FtsH ternary system domain-containing protein (Myxococcia): minibinder candidates

The target is the FtsH ternary system domain-containing protein from Myxococcia.

Target sequence: MSQLYHIQLKASVSETYDLSDKTVHQLDLTEILPEDEMKDILKGRLQERGYEEKEPGIWSKQQEGGVEVNINLENMELTAHIKEEKELETEVAVRGSGYSRENARNEARNQLSHAQDSAKEKLDAEGQKLQRQLTKQLEEGEQERLREVNEILQEVYAESLKRRAGQLGEIMEIHESKEQGQYELTIHVTQ

Starting binder, the first reference: GKRSIRLPIKVNEPNPDDPRLPEIARRYLAMLAKAFLDGDEKKYEELIEEAYKKYGITAEVIEE

Predicted starting complex, target first:
Amino acid sequence: MSQLYHIQLKASVSETYDLSDKTVHQLDLTEILPEDEMKDILKGRLQERGYEEKEPGIWSKQQEGGVEVNINLENMELTAHIKEEKELETEVAVRGSGYSRENARNEARNQLSHAQDSAKEKLDAEGQKLQRQLTKQLEEGEQERLREVNEILQEVYAESLKRRAGQLGEIMEIHESKEQGQYELTIHVTQ
Amino acid sequence: GKRSIRLPIKVNEPNPDDPRLPEIARRYLAMLAKAFLDGDEKKYEELIEEAYKKYGITAEVIEE
């Protein structure tokens, strides 16, 4: 007498994804004073803005949203790096049949293996979606990061020009103004 | 005698949407100020021509 057996198997599929992205921008530091002196001014201004020297010549600051901002003074590169570790999990269930318990179990195990492979592919696709969201978040902050660094560089230039002007004589006035499309600097020096 | 540097830099609108022009204009302002303070008239004139030719940026120095 033949009897049809049914076996149901369940499993969890879990994957950990290390998501990251970065941007790199080349900065230009115009030599108004000798390079070493200007870099010393830059270090001071970076420290005032919350940067810390993480490694020799690499100044770092943590920004909102898990973004680490690095300025490498050796090659004058600005790097913004975002990282997130994400664990994704799903559950699969399959059913096998056969005219013996062993056959039903073997069918269910084969189906479970295929279901687990398919589930992993779906988790990988979800990880890729999260990666794109991370990249978009990094990109949304780019203009503000560039604005901050450019403000720092402008402060370095202003201090450098002040020192250069002081070498020429007594500084009577320094005035800077900024409007859309127009930038003005006035330095009065008495010789 | 007193000397003053006023470097009004204007961006010509051949690329009004270029997000890098404010940064570039500030860099030229610093370079022009340095050249003026050094008395390097040749370098100053070269920078004005370069800024205009490459980016449409104009600059002038006002003495009082």

No binding was measured in any assay: the structures are computed, and every effect on binding described here is a model's prediction.

Candidate 1 carries A33K, on the binder's first helix. The model expects A33K to make binding much weaker, so the reference stays as it is. In the reference, A33 rests against the target's L161. With K33 the model no longer settles on a convincing way to dock the binder, so there are no new contacts to compare. A likely reason is that a long, charged lysine suits a spot beside a leucine poorly, where a small alanine fits.

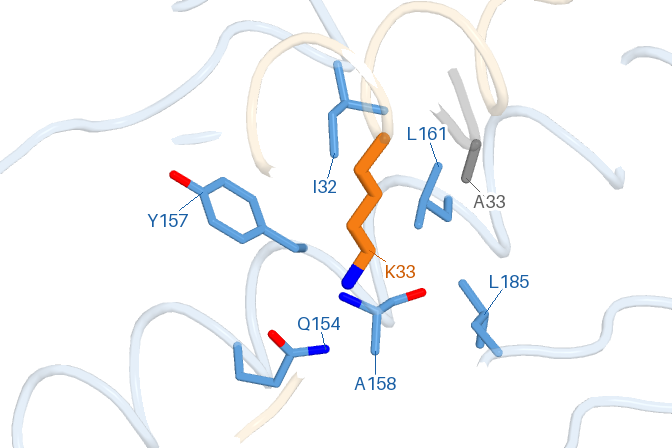
A33K laid onto the earlier design's pose, with the old side chain gray, the new one orange and target residues including L161, Y157 and L185 blue. Dashes in these pictures mark polar contacts in a single prediction; the text goes by what most predictions agree on, which may be fewer bonds.

Candidate 2 combines P8R, on the first strand, with D38E, on the first helix. The likely effect of P8R and D38E together is that binding gets stronger, by the model's prediction, and both are carried forward in the new reference. P8 only touches the target's Q182; R8 keeps that contact and adds a salt bridge with E184. At position 38 the salt bridge with the target's R164 is already there with aspartate, and glutamate keeps it while adding packing. Elsewhere, the binder's R3 gains a salt bridge with E170. The new charge pairing at R8 may help, but the two replacements are not tested apart.

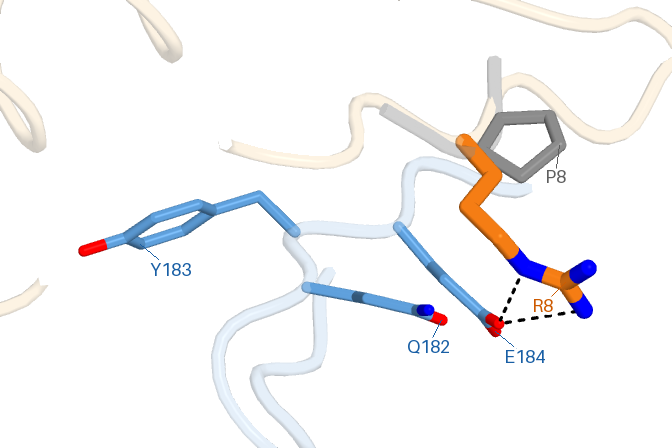
P8R beside the target's Q182, Y183 and E184.

Candidate 3 combines A30N and L37E, both on the first helix. Introduced into the binder, A30N and L37E give a predicted affinity that is badly compromised, and neither is kept. In the reference, A30 packs on the target's Y157, and L37 sits against A165, M172 and V189. The model finds no dependable pose for the double variant, so the fate of these contacts is unknown. Glutamate puts a charge where leucine meets mostly nonpolar neighbors, which is a plausible cause, though the share owed to A30N can't be separated.

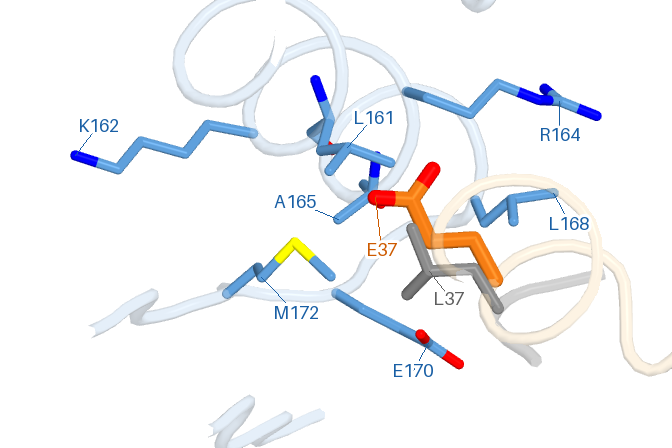
L37E laid onto the earlier design's pose, near the target's A165, L168 and M172.

Candidate 4 combines I5F, on the first strand, with K34I, on the first helix. Together, I5F and K34I probably impair binding, according to the model, and the reference is unchanged. I5 pairs backbone to backbone with the target's I187 and packs on it; F5 pairs with V189 instead and packs on V189 and Q191. R3 loses both its salt bridge with E170 and its backbone pairing with V189. I34 still packs on I32, as K34 does, and also reaches R164. The bulkier phenylalanine may suit this strand position less well, but the pair is only tested together.

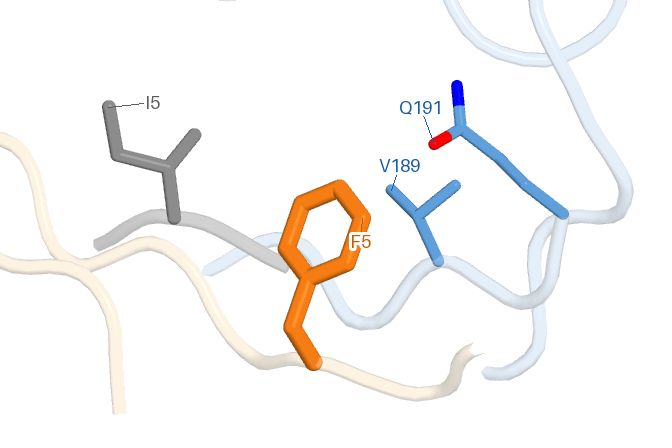
I5F in its new pose, with the old binder laid onto it, near the target's V189 and Q191.

Candidate 5 carries P22Q, on the first helix. P22Q is predicted to make binding much stronger, and it joins the reference. P22 packs on the target's Y183. Q22 keeps that contact, packs on N150 as well and forms a hydrogen bond with it. Nearby, P19 now packs on R147, R26 forms a salt bridge with E151, and the backbone of P16 hydrogen-bonds to Y183. The likely reason is polarity: glutamine's side chain can hydrogen-bond to a polar neighbor such as N150, and proline's cannot. As the only replacement here, P22Q accounts for the whole predicted gain.

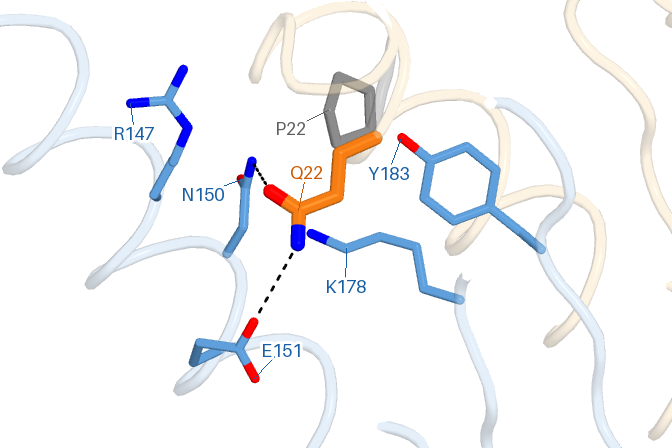
P22Q beside the target's N150, Y183 and R147.

Candidate 6 carries F36I, on the first helix. The likely effect of F36I is that binding gets neither stronger nor weaker, by the model's estimate, and F36 stays in the reference. F36 makes only slight contact with the target's I187 and V189, and I36 makes no lasting contact at all. A few contacts are also lost elsewhere, including I5 packing on I187 and Q22 packing on N150. With so little contact at position 36 to begin with, there is probably little to lose there.

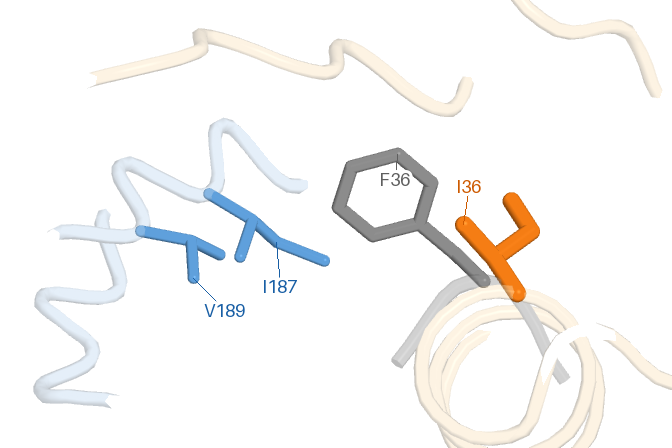
F36I near the target's I187 and V189.

Candidate 7 combines A30L and A33P, both on the first helix. Introduced into the binder, A30L and A33P give a predicted affinity that is severely compromised, and the reference stands. The two alanines they replace pack on the target's Y157 and L161 respectively. The model gives no trustworthy placement for the variant, so its contacts can't be read. Both new side chains are larger than alanine, and crowding is one possible cause, but the result doesn't say which replacement matters more.

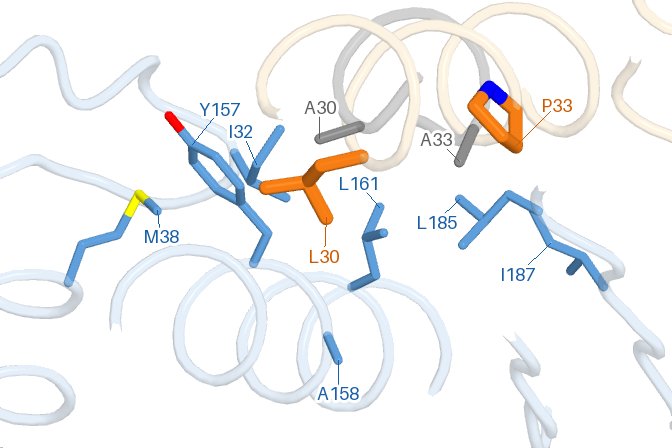
A30L and A33P laid onto the earlier design's pose, near the target's Y157, L161 and L185.

Candidate 8 combines R8H, on the first strand, with R27L, on the first helix. R8H and R27L probably impair binding, and the predicted loss is large; both arginines stay. R8 has a salt bridge with the target's E184, while H8 only grazes that residue. R27 has a salt bridge with D28 and packs on D28 and T30; L27 keeps the packing but, being uncharged, can't keep the salt bridge. R3's salt bridge with E170 also goes. Lost charge pairing is a reasonable explanation, though the candidate can't divide it between the two sites.

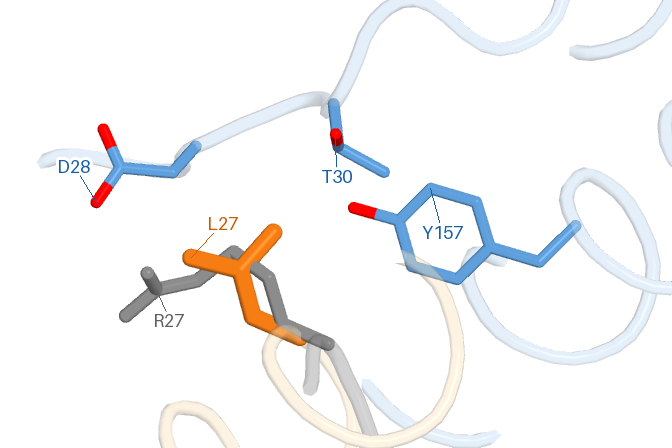
R27L near the target's D28, T30 and Y157.

Candidate 9 combines R8D, on the first strand, with E23S, on the first helix. The model has R8D and E23S make binding much weaker, and the reference is kept. D8 hydrogen-bonds to the target's T186, but it sits near E184, so a salt bridge gives way to two like charges, which probably hurts. E23 lies close to the target's D28, also a like charge; S23 escapes that but makes only a faint contact with N150. The backbone pairings of G1, R3 and I5 with the target disappear too. E23S on its own remains untested.

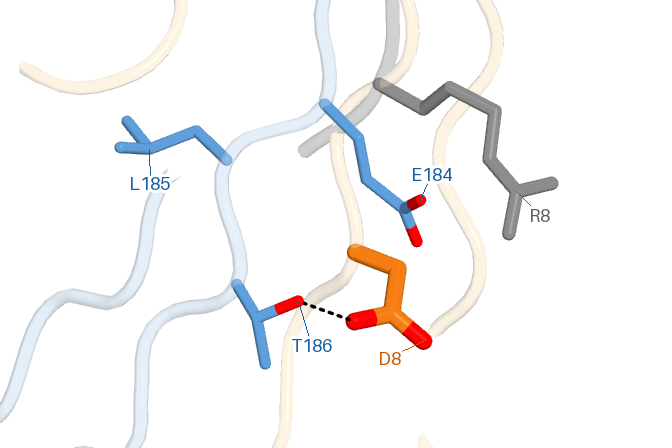
R8D in its new pose, with the old binder laid onto it, near the target's E184, L185 and T186.

Candidate 10 carries R8W, on the first strand. The likely effect of R8W is that binding gets weaker, as the model sees it, and R8 remains. W8 packs on the target's Q182 and no longer touches E184. The binder's R6 takes up a salt bridge with E184, but R3 loses its own with E170, and Q22 hydrogen-bonds to Y183 in place of N150. Tryptophan is large but uncharged, so it can't replace arginine's pairing with E184. Here the effect belongs to position 8 alone.

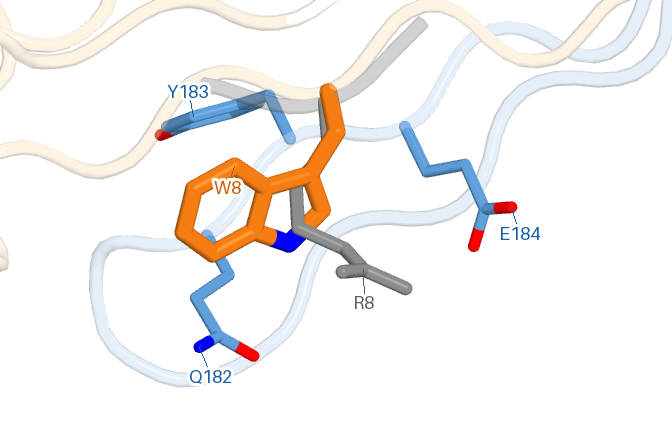
R8W beside the target's Q182, Y183 and E184.

Candidate 11 combines P16T, in the loop before the first helix, with A33L, on that helix. Introduced into the binder, P16T and A33L give an affinity that is heavily compromised, the model predicts, and neither is carried forward. P16 packs on the target's Q180 and G181, and its backbone hydrogen-bonds to Y183; A33 packs on L161. No reliable pose comes out for the variant. Leucine is nonpolar like alanine but larger, so size may be the trouble at position 33, with P16T an equally open suspect.

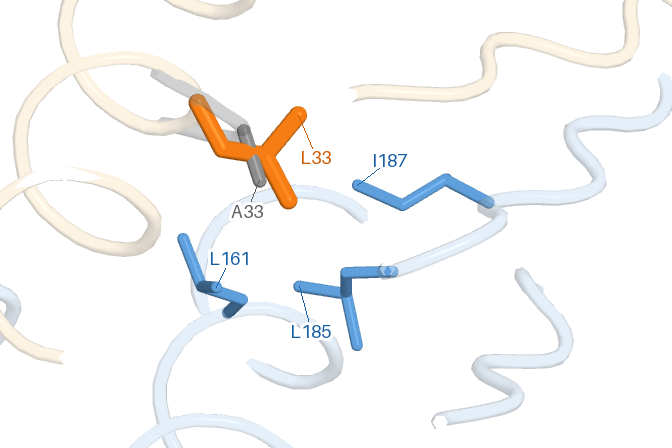
A33L near the target's L161, L185 and I187.

Candidate 12 carries R27Y, on the first helix. R27Y probably impairs binding, again by a large predicted margin, and R27 stays. Y27 still packs on the target's D28 and T30, just as R27 does, but the salt bridge with D28 is gone. Farther off, P19 no longer packs on R147, and Q22 loses its hydrogen bond with N150. The missing positive charge is the likeliest reason, since the local packing survives.

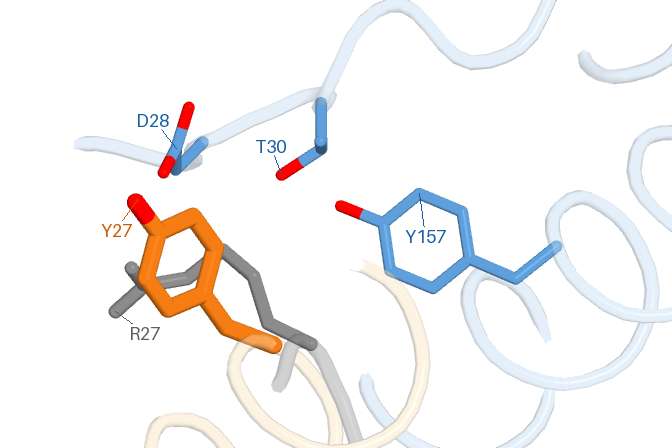
R27Y near the target's D28, T30 and Y157.

Candidate 13 combines I5V, on the first strand, with F36W, on the first helix. I5V and F36W together are predicted to make binding stronger, and both enter the reference. V5 keeps what I5 has, the backbone pairing with the target's I187 and the packing on it. W36 packs firmly on I187 and V189, which F36 only brushes. R6 also packs on E184, and L37 on L168. The larger aromatic surface of tryptophan may be what helps, but I5V is not tested separately.

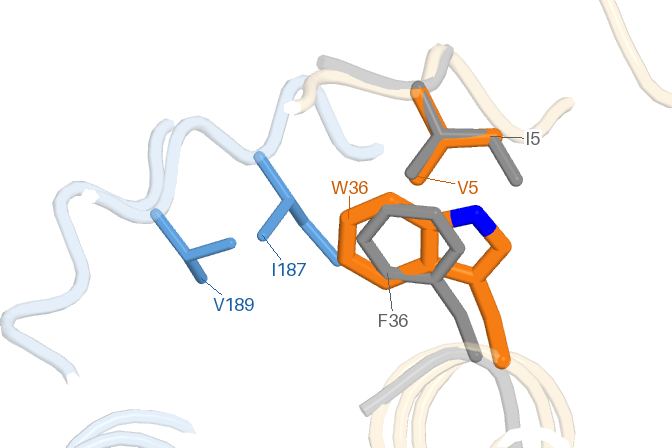
I5V and F36W near the target's I187 and V189.

Candidate 14 combines I9L, on the first strand, with A33P, on the first helix. The likely effect of I9L and A33P is that binding gets much weaker, in the model's view, and the reference holds. I9 pairs through its backbone with the target's Y183, whereas L9 pairs with L185. P33 keeps A33's contact with L161 and adds I187 and V189, so the contacts at that site don't explain the drop. Q22 does lose N150. Proline generally fits poorly within a helix, which may outweigh the added contact.

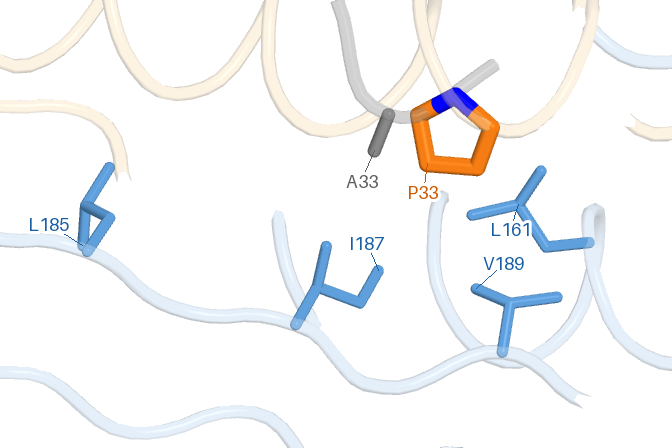
A33P near the target's L161, L185, I187 and V189.

Candidate 15 combines G1R, at the binder's start, with L7R, on the first strand. Introduced into the binder, G1R and L7R give a predicted affinity that is strongly compromised, and the reference is unchanged. G1 pairs through its backbone with the target's Q191, which R1 scarcely meets. R7 pairs with I187 instead of L185, V5 with V189 instead of I187, and R3 with Q191 instead of V189. R3 also loses its salt bridge with E170. The changed strand pairing may be the cause, but nothing shows which arginine is responsible.

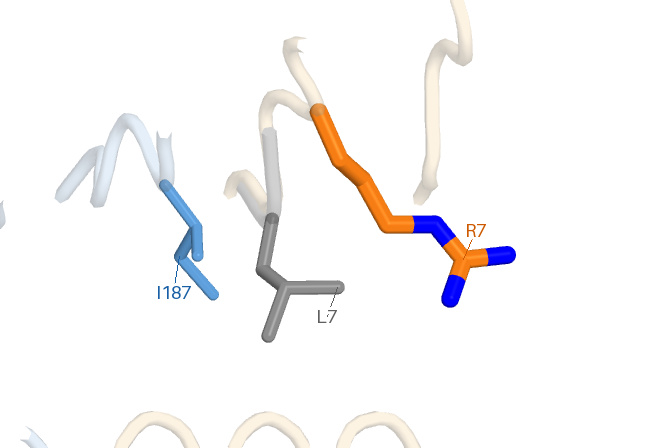
L7R in its new pose, with the old binder laid onto it, near the target's I187.

The best design overall is the reference set by candidate 13. It carries P8R, D38E, P22Q, I5V and F36W, and is predicted to bind far more strongly than the starting binder.

Final binder: GKRSVRLRIKVNEPNPDDPRLQEIARRYLAMLAKAWLEGDEKKYEELIEEAYKKYGITAEVIEE

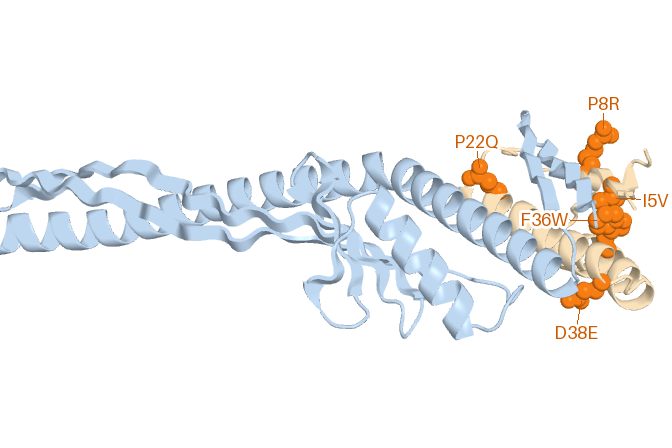
The whole final complex, target pale blue and binder pale orange, with the side chains that differ from the start as orange spheres.

For this target, the predictions favor a binder that offers a strand and a helix together. The strand, from G1 to I9, pairs backbone to backbone with the target's stretch from Y183 to Q191. Valine or isoleucine serves at position 5, and candidates whose pairing partners change do worse, though always with two replacements at once. Position 8 wants a positive charge facing E184: histidine, aspartate and tryptophan all do worse there, and tryptophan does so alone.

On the helix, Q22 suits N150, the clearest single gain. R27 should keep its charge for D28, since tyrosine alone costs a lot and leucine fares badly alongside R8H. Position 33 should stay a small alanine against L161: lysine alone is very damaging, and leucine and proline appear only in poor combinations. A30 also looks best left alone, on weaker evidence. Position 37 favors a nonpolar side chain, and position 36 tolerates isoleucine but may reward tryptophan. E38 pairs with R164, though its benefit over aspartate is unproven. What to avoid is acid near E184, lost charge at R8 or R27, and bulk at A33.